# Designing a nanobody against EthD

The target is the ethyl tert-butyl ether degradation protein EthD, from Pseudomonadota.

Target sequence: MHCLTVLYPPPDDPARFKDYYVKIHVPLAKQLPGLGSCAYGFPAPLGPGDAPFCVFTALFDSAEAMGQALQSEIGAKVAADVPNYSPKGAQLMHYAVEG

Starting nanobody, numbered sequentially along its chain: QVQLQESGGGLVQAGGSLRLSCAVSGSSFVIMQVDWYRQAPGKQRELVASLGFLGNTYYADSVKGRFTITRDNAKNTVYLQMNSLKPEDTAVYYCHAIVLDPDSDDLEAEYWGQGTQVTVSS

Backbone model:
Amino acid sequence: MHCLTVLYPPPDDPARFKDYYVKIHVPLAKQLPGLGSCAYGFPAPLGPGDAPFCVFTALFDSAEAMGQALQSEIGAKVAADVPNYSPKGAQLMHYAVEG
Amino acid sequence: QVQLQESGGGLVQAGGSLRLSCAVSGSSFVIMQVDWYRQAPGKQRELVASLGFLGNTYYADSVKGRFTITRDNAKNTVYLQMNSLKPEDTAVYYCHAIVLDPDSDDLEAEYWGQGTQVTVSS
Repeated sequence: MHCLTVLYPPPDDPARFKDYYVKIHVPLAKQLPGLGSCAYGFPAPLGPGDAPFCVFTALFDSAEAMGQALQSEIGAKVAADVPNYSPKGAQLMHYAVEG
Repeated sequence: QVQLQESGGGLVQAGGSLRLSCAVSGSSFVIMQVDWYRQAPGKQRELVASLGFLGNTYYADSVKGRFTITRDNAKNTVYLQMNSLKPEDTAVYYCHAIVLDPDSDDLEAEYWGQGTQVTVSS
């Protein structure tokens, strides 16, 4: 089991980000080949320190499955769509699910 | 395998501009990050700018506001636009990429270009 995680920085216009992300970007991201479950949220911090504005997580059967999804035509479209709602970009990371 | 080829270096007067290009070629791969490094004679190689897969950027303090990293996905090319150049920007500039290969046991690999010389005269 392998997790793909995206952290978004605070946008200049949070309402516009949320509207586009939920209505346009997330439906595109759900088309990723080999995608298992996915979820997103808009965190509030628990304690001092900054939280990302938005977090997206997706599960794949393996690191290889995740890599193939990122390399796919849909993966390219997902990456190309990010500037439409997050011109500052996003941080991308992955890890093997433990525990 | 991935190959990186830099171009666009040369001699420029202080205050001038150059645009470096890094053309990425090779077999199937996903580019997770492209960086520009530079190395002046007798100095350590230093990170100048980075561009992530989803468009996040980093710039060294010495170049913020003057340098811009961008990409053209259709051409598999990353650019470094260098404005307001100073003599201290004189260095060999290297393109560096971190690539995800979903069919590789290592999953991630690093590649370096050959470098392109930038010389800024006062």

All structures and binding outcomes here are computed predictions, and none comes from an experiment.

## CDR2 between the target's helices and strands

Round 1 mutates the binder from S to N at position 28, F to R at position 53 and T to I at position 57. Should these mutations be adopted, the target is predicted to be held more tightly than by the starting design. In CDR2, R53 keeps the old ring's packing against target A79 and L92 and adds a hydrogen bond to the backbone of target L70. Arginine's long stem and polar tip plausibly suit this dual role, although its effect is not isolated. Binder N28 only grazes target Q71, as serine does, and position 57 makes no lasting contact. This variant becomes the running best.

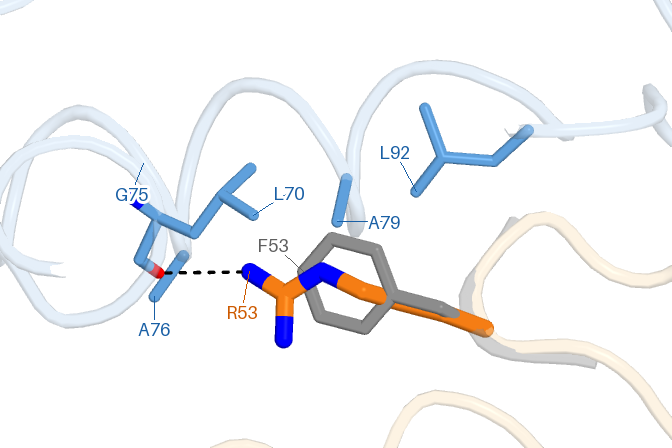
F to R at position 53 near target L70, A79 and L92, with the old side chain gray, the new one orange and target residues blue. Throughout, dashed lines are the polar contacts of just the one model drawn; the description keeps to bonds found in a majority of the models.

Round 2 makes L to V at position 54, G to Y at position 55, L to Y at position 100 and L to V at position 107: predicted binding is far down against the running best. Binder L54 lies against target V6, A79, A90 and L92 and forms a backbone hydrogen bond with A90, whereas the shorter V54 reaches only target V82. The binder shifts, setting Y55 against target A79, A80 and P83 and Y100 against target M66 and H94, while V107 leaves target A63. The new aromatic contacts apparently cannot make up for unseating CDR2.

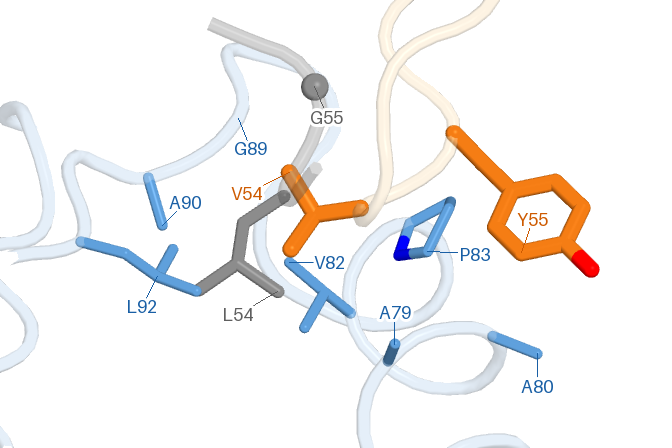
L to V at position 54 and G to Y at position 55, with target A79, V82, P83 and A90.

## CDR3 and the target's H94

Round 3 brings M to I at position 32, Y to N at position 58, P to L at position 102 and E to D at position 108. With these, the binder is predicted to end up binding better. In CDR3, the shorter D108 turns a glancing contact with target H94 into a hydrogen bond, and L102 rests on target G67 and Q71 as proline does. In CDR1, N28 gains a hydrogen bond to target Q71, while I32 gives up most of methionine's packing on target L70 and L92. Position 58 has no stable contact. The added hydrogen bonds may explain the gain, and all four mutations carry forward.

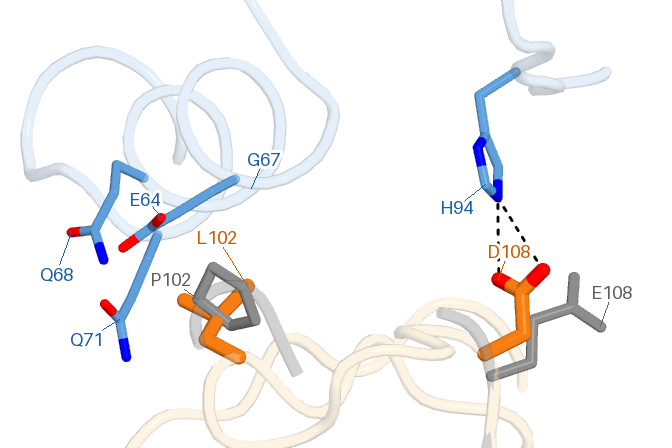
P to L at position 102 and E to D at position 108, with target G67, Q71 and H94.

## The patch around the target's V6 and L92

Round 4 combines R to L at position 53, L to R at position 54, G to D at position 55 and L to I at position 102. Relative to the running best, they make the predicted interaction much weaker. No reliable pose emerges, so only the old contacts offer clues. Leucine cannot reproduce the hydrogen bonds that binder R53 now makes to the backbone of target L70 and G75, and R54 would bring a charge into a nonpolar patch.

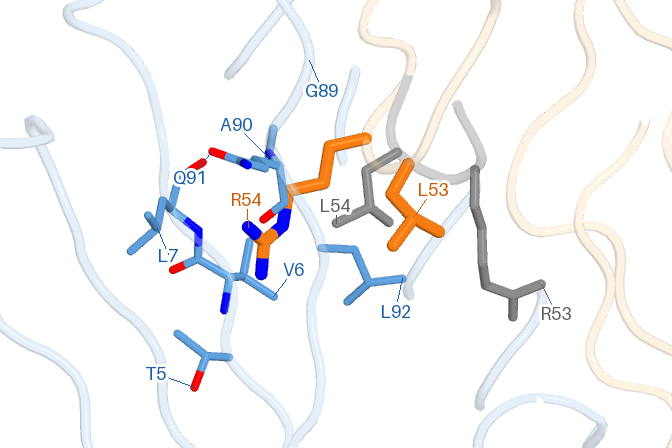
L to R at position 54 and R to L at position 53, overlaid on the earlier pose near target V6, A90 and L92.

In round 5 the mutations are V to T at position 30, L to E at position 54 and L to M at position 107, and the prediction is greatly weakened binding. The binder cannot be placed with confidence. Burying a carboxylate where L54 meets target V6 and L92 is a likely cost. Threonine also adds polarity where binder V30 lies against target L70 and Q71, so the blame may be shared.

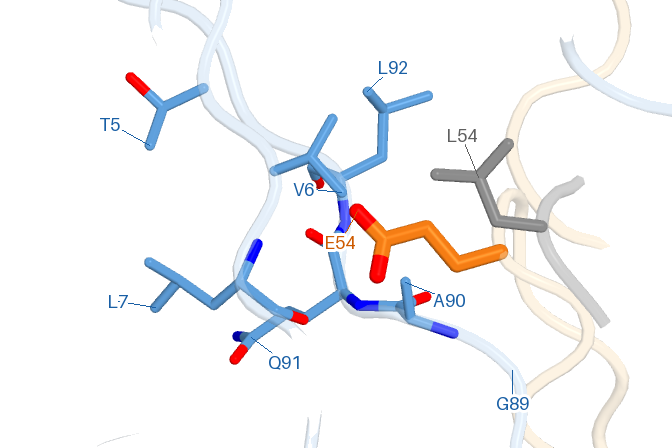
L to E at position 54, overlaid on the earlier pose near target V6, A90 and L92.

## The helix face around the target's G67

Round 6 tries F to L at position 29 and L to Y at position 102. Should they be adopted, the target is expected to be held more weakly. Binder Y102 spreads over target E64, G67 and Q68 and hydrogen bonds to Q71, but binder N28 loses its own bond to that glutamine. L29, like phenylalanine, merely brushes target Q71. Binder L100 and L107 also gain packing, on target M66 and H94 respectively, so broader contact alone does not make a better design.

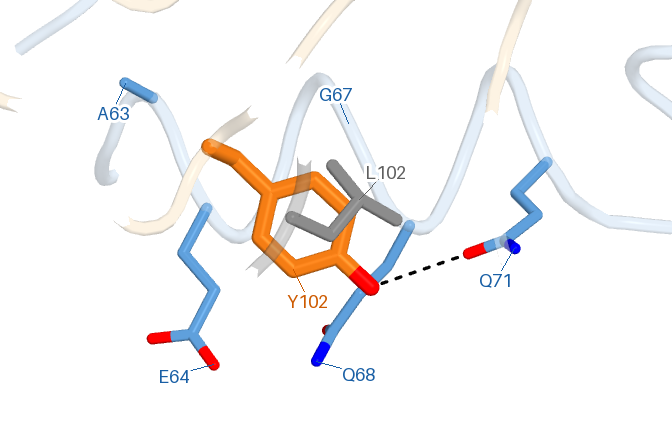
L to Y at position 102, with target E64, G67, Q68 and Q71.

## The CDR2 turn and neighboring loops

Round 7 puts L to F at position 54, G to N at position 55, and L to P at positions 100 and 107 on the binder: computed binding drops far below the running best. The pose is uncertain. Phenylalanine may fit poorly into leucine's space beside target A90 and L92, and the prolines, which restrict the backbone and remove its hydrogen bond donors, could distort CDR3.

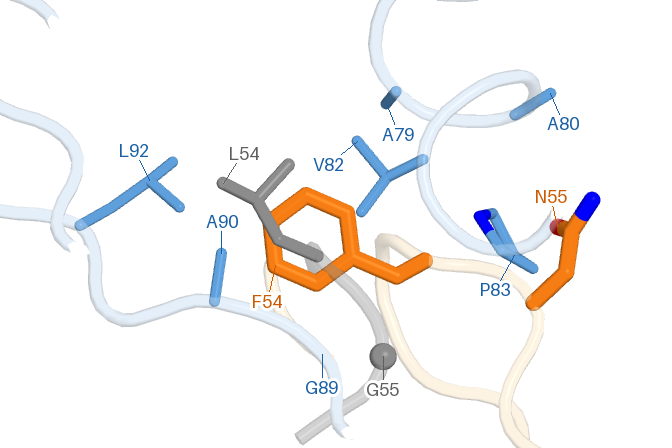
L to F at position 54 and G to N at position 55, with target A79, G89, A90 and L92.

As for round 8, with I to T at position 32, R to V at position 53, G to W at position 55 and N to Y at position 56, the binder ends up with far worse predicted binding. No dependable complex is found. Valine lacks arginine's reach and its hydrogen bonds to the target backbone. Tryptophan may also crowd the turn where binder G55 skims target K88 and G89, next to the contact between binder N56 and target A90.

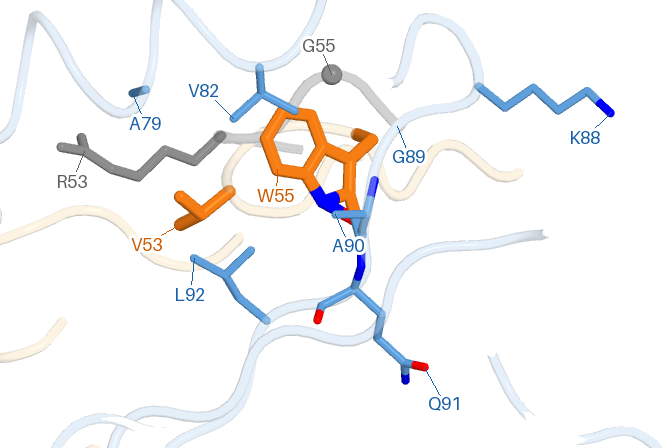
R to V at position 53 and G to W at position 55, with target A79, K88, G89 and L92.

Round 9 pairs F to W at position 29 with L to W at position 100. Relative to the running best, the modelled interaction is much weaker. The original residues touch the target only lightly, F29 at target Q71 and L100 at target M66, L70 and H94, yet the variant has no trustworthy pose. Light contact apparently need not mean room for a large ring, though either tryptophan could be responsible.

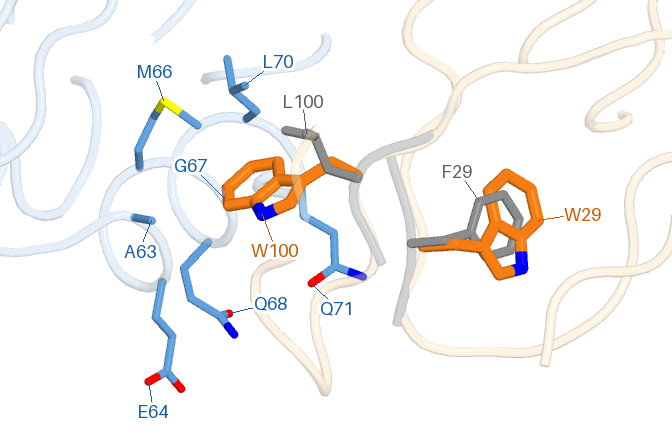
L to W at position 100 and F to W at position 29, overlaid on the earlier pose near target M66, L70 and Q71.

## Polar contacts at the target's helices and H94

For round 10, the mutations are I to M at position 32 and R to Y at position 53, and predicted binding is weakened relative to the running best. Binder M32 regains packing on target L92, and Y53 still lies against target A79 and L92. However, the hydrogen bonds to the backbone of target L70 and G75 disappear, as does the one between binder N28 and target Q71. Packing seems a poor substitute for these polar links.

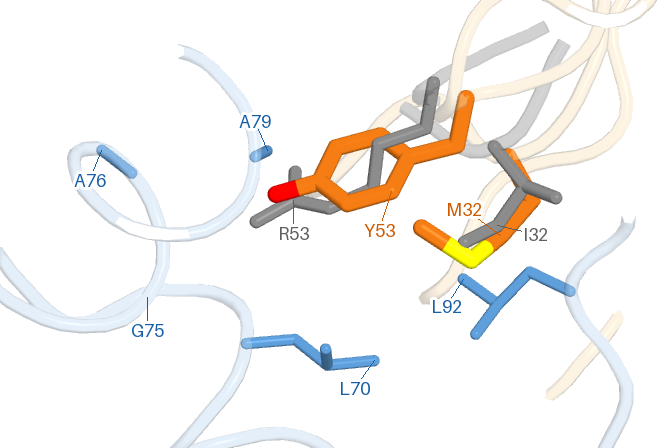
R to Y at position 53 and I to M at position 32, with target L70, G75, A79 and L92.

Round 11 reverses two earlier mutations, with L to P at position 102 and D to E at position 108. Should both be adopted, the predicted hold on the target is far weaker. Binder P102 withdraws from target G67 and Q71 and only grazes E64, and binder N28 again loses its bond to target Q71. E108 still hydrogen bonds to target H94, which suggests, without proving it, that proline is the costlier change.

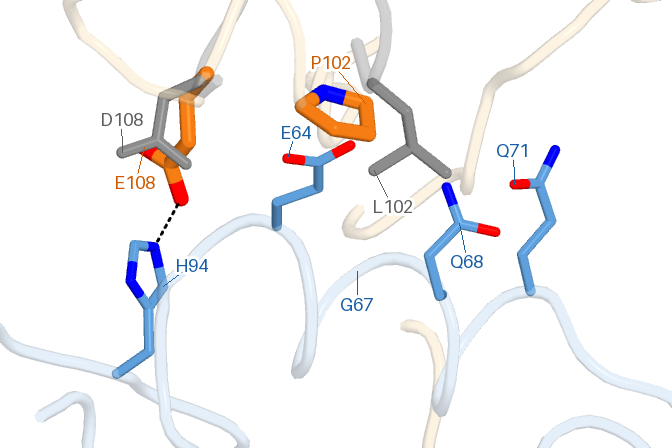
L to P at position 102 and D to E at position 108, with target E64, G67, Q71 and H94.

## Loop residues beside the interface

Round 12 makes I to P at position 31 and I to S at position 98: predicted binding is up against the running best. Neither position, in CDR1 and CDR3 respectively, keeps a stable contact with the target before or after, so contacts do not explain the result. An effect on loop shape is one possibility. Both mutations join the running best.

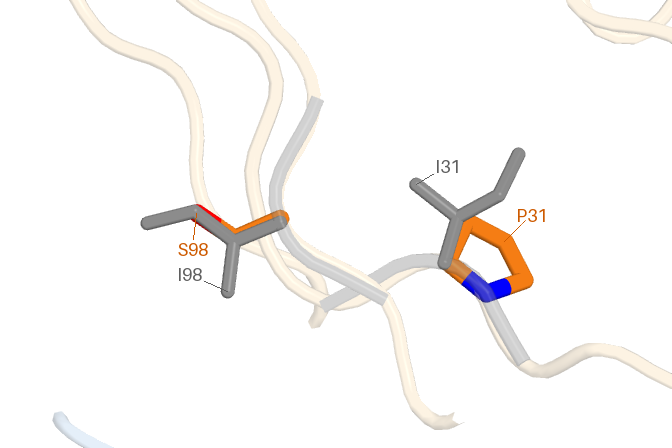
I to P at position 31 and I to S at position 98, with no target residue near enough to draw.

## Contacts across CDR2 and CDR3

As for round 13, with R to F at position 53, D to E at position 105 and D to H at position 108, the binder is expected to bind far worse. F53 sits against target L70, A79 and L92 but cannot form arginine's hydrogen bonds. Nearby, binder L54 loses its backbone bond to target A90, and binder N56 loses its packing there. H108 keeps a bond to target H94, E105 makes no lasting contact, and CDR1 rearranges, with N28 bonding to target Q68 and F29 taking over Q71. A loosened CDR2 is a plausible cause.

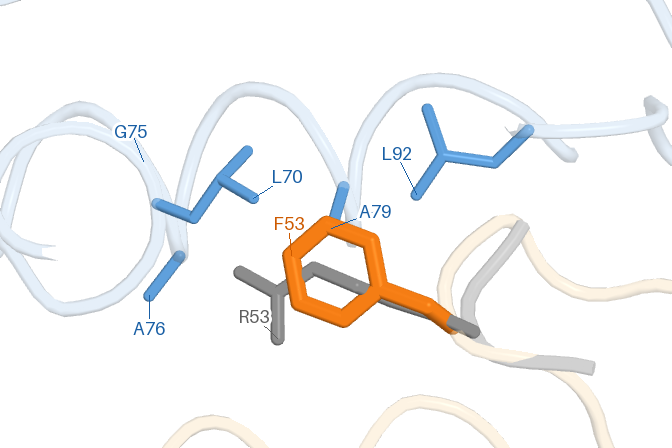
R to F at position 53, with target L70, G75, A79 and L92.

Round 14 introduces V to M at position 30, L to H at position 102, L to Y at position 107 and D to Q at position 108. Relative to the running best, they make the computed interaction much weaker. No convincing pose results. Binder V30, L102 and L107 normally line the target helix from A63 to Q71, and larger or more polar replacements may spoil that fit. Glutamine also removes the charge beside target H94.

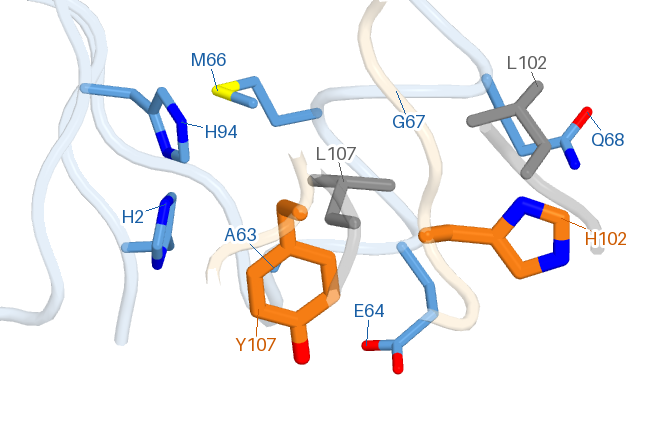
L to H at position 102 and L to Y at position 107, overlaid on the earlier pose near target A63, G67 and H94.

## CDR2 and the loop around the target's A90

In round 15 the mutations are R to F at position 53, G to D at position 55, N to G at position 56 and L to V at position 107, and binding is predicted to weaken sharply. The binder's placement is unresolved. Besides removing arginine's polar tip, the set deletes the side chain resting on target A90 and shortens the one on target A63, any of which could contribute.

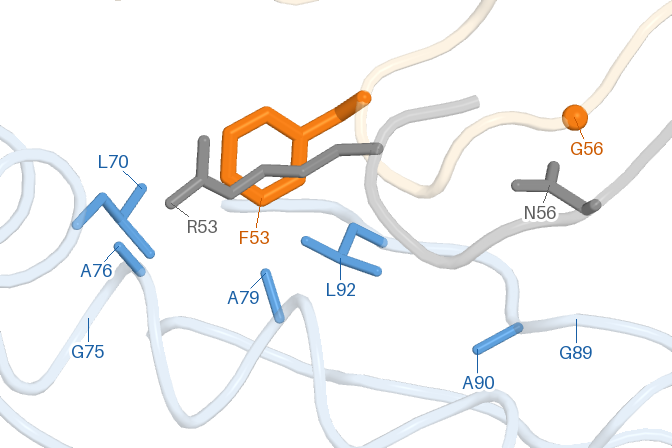
R to F at position 53 and N to G at position 56, with target L70, G75, A90 and L92.

Round 16 tries N to S at position 28, R to Y at position 53, L to M at position 54 and N to Y at position 56. Should these be adopted, the target is predicted to be held much more weakly. Here Y53 does bond to the backbone of target L70 and G75, and Y56 packs widely and bonds to the backbone of target S86 and G89. Yet M54 loses target V6, L92 and the backbone bond to A90, S28 barely reaches target Q71, and binder L107 leaves target A63. These losses appear to outweigh the new loop contacts.

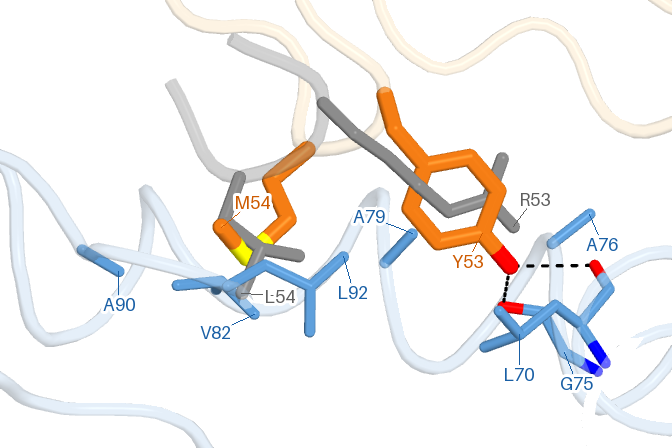
L to M at position 54 and R to Y at position 53, with target L70, G75, V82 and A90.

Round 17 makes R to Y at position 53, L to I at position 54 and D to E at position 108: modelled binding falls far below the running best. Binder I54 still touches target A79, A90 and L92 and adds V82 and G89, but loses V6 and the backbone bond to A90, perhaps because it branches closer to the backbone. Y53 bonds to target L70 but not G75, while E108 retains target H94. Despite some new packing elsewhere, binder N28 and L102 lose their contacts with target Q71, and binder N56 leaves target A90.

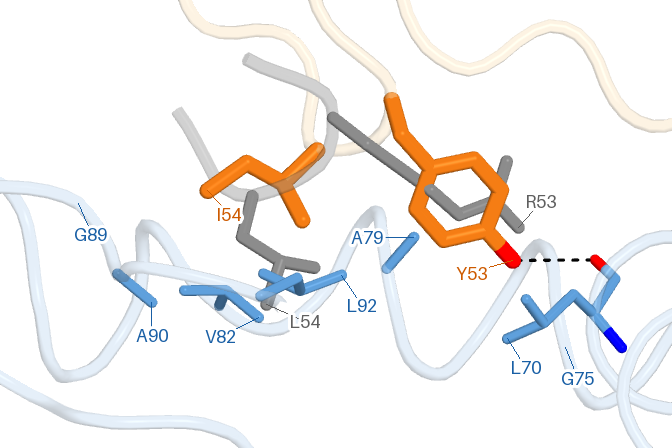
L to I at position 54 and R to Y at position 53, with target L70, V82, A90 and L92.

## What EthD wants from a binder

The best design overall comes from round 12 and carries the mutations of rounds 1, 3 and 12. It is predicted to bind far better than the start, with a confidently modelled interface.

Final sequence: QVQLQESGGGLVQAGGSLRLSCAVSGSNFVPIQVDWYRQAPGKQRELVASLGRLGNINYADSVKGRFTITRDNAKNTVYLQMNSLKPEDTAVYYCHASVLDLDSDDLDAEYWGQGTQVTVSS

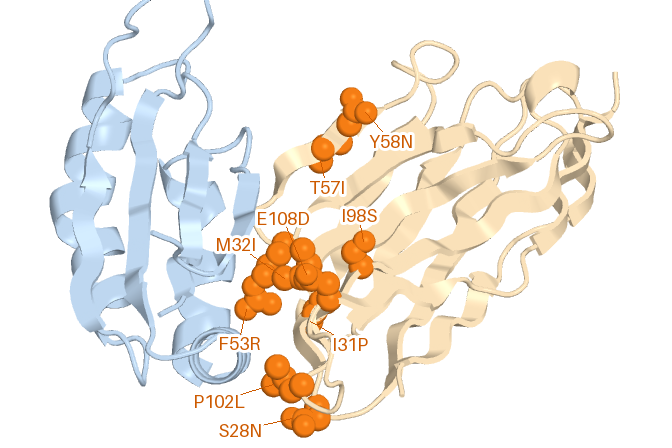
The final complex, with the target pale blue, the binder pale orange and side chains that differ from the start as orange spheres.

In CDR2, the predictions favor leucine at position 54, fitted against target V6, A79, A90 and L92 with its backbone bonded to A90. Every variant replacing it fares far worse, although each also carries other mutations. Position 53 favors arginine, which combines packing on target A79 and L92 with hydrogen bonds to the backbone of L70 and G75. A small G55 and an N56 resting on target A90 complete the turn.

Along the target helix, the predictions favor modest aliphatic side chains: binder V30 against target L70 and Q71, L102 against target G67 and Q71, and L107 against target A63. Short polar residues supply hydrogen bonds, from binder N28 to target Q71 and from binder D108 to target H94. Binder P31 and S98 help as a pair without steady contact.

The predictions argue against charge or altered shape at position 54, losing arginine at position 53, proline at position 102, and bulky rings at positions 55, 100, 102 and 107. Because these mutations come in groups, each warning is an inference, but together they favor preserving the seat of CDR2 and the existing hydrogen bonds over enlarging the contact surface.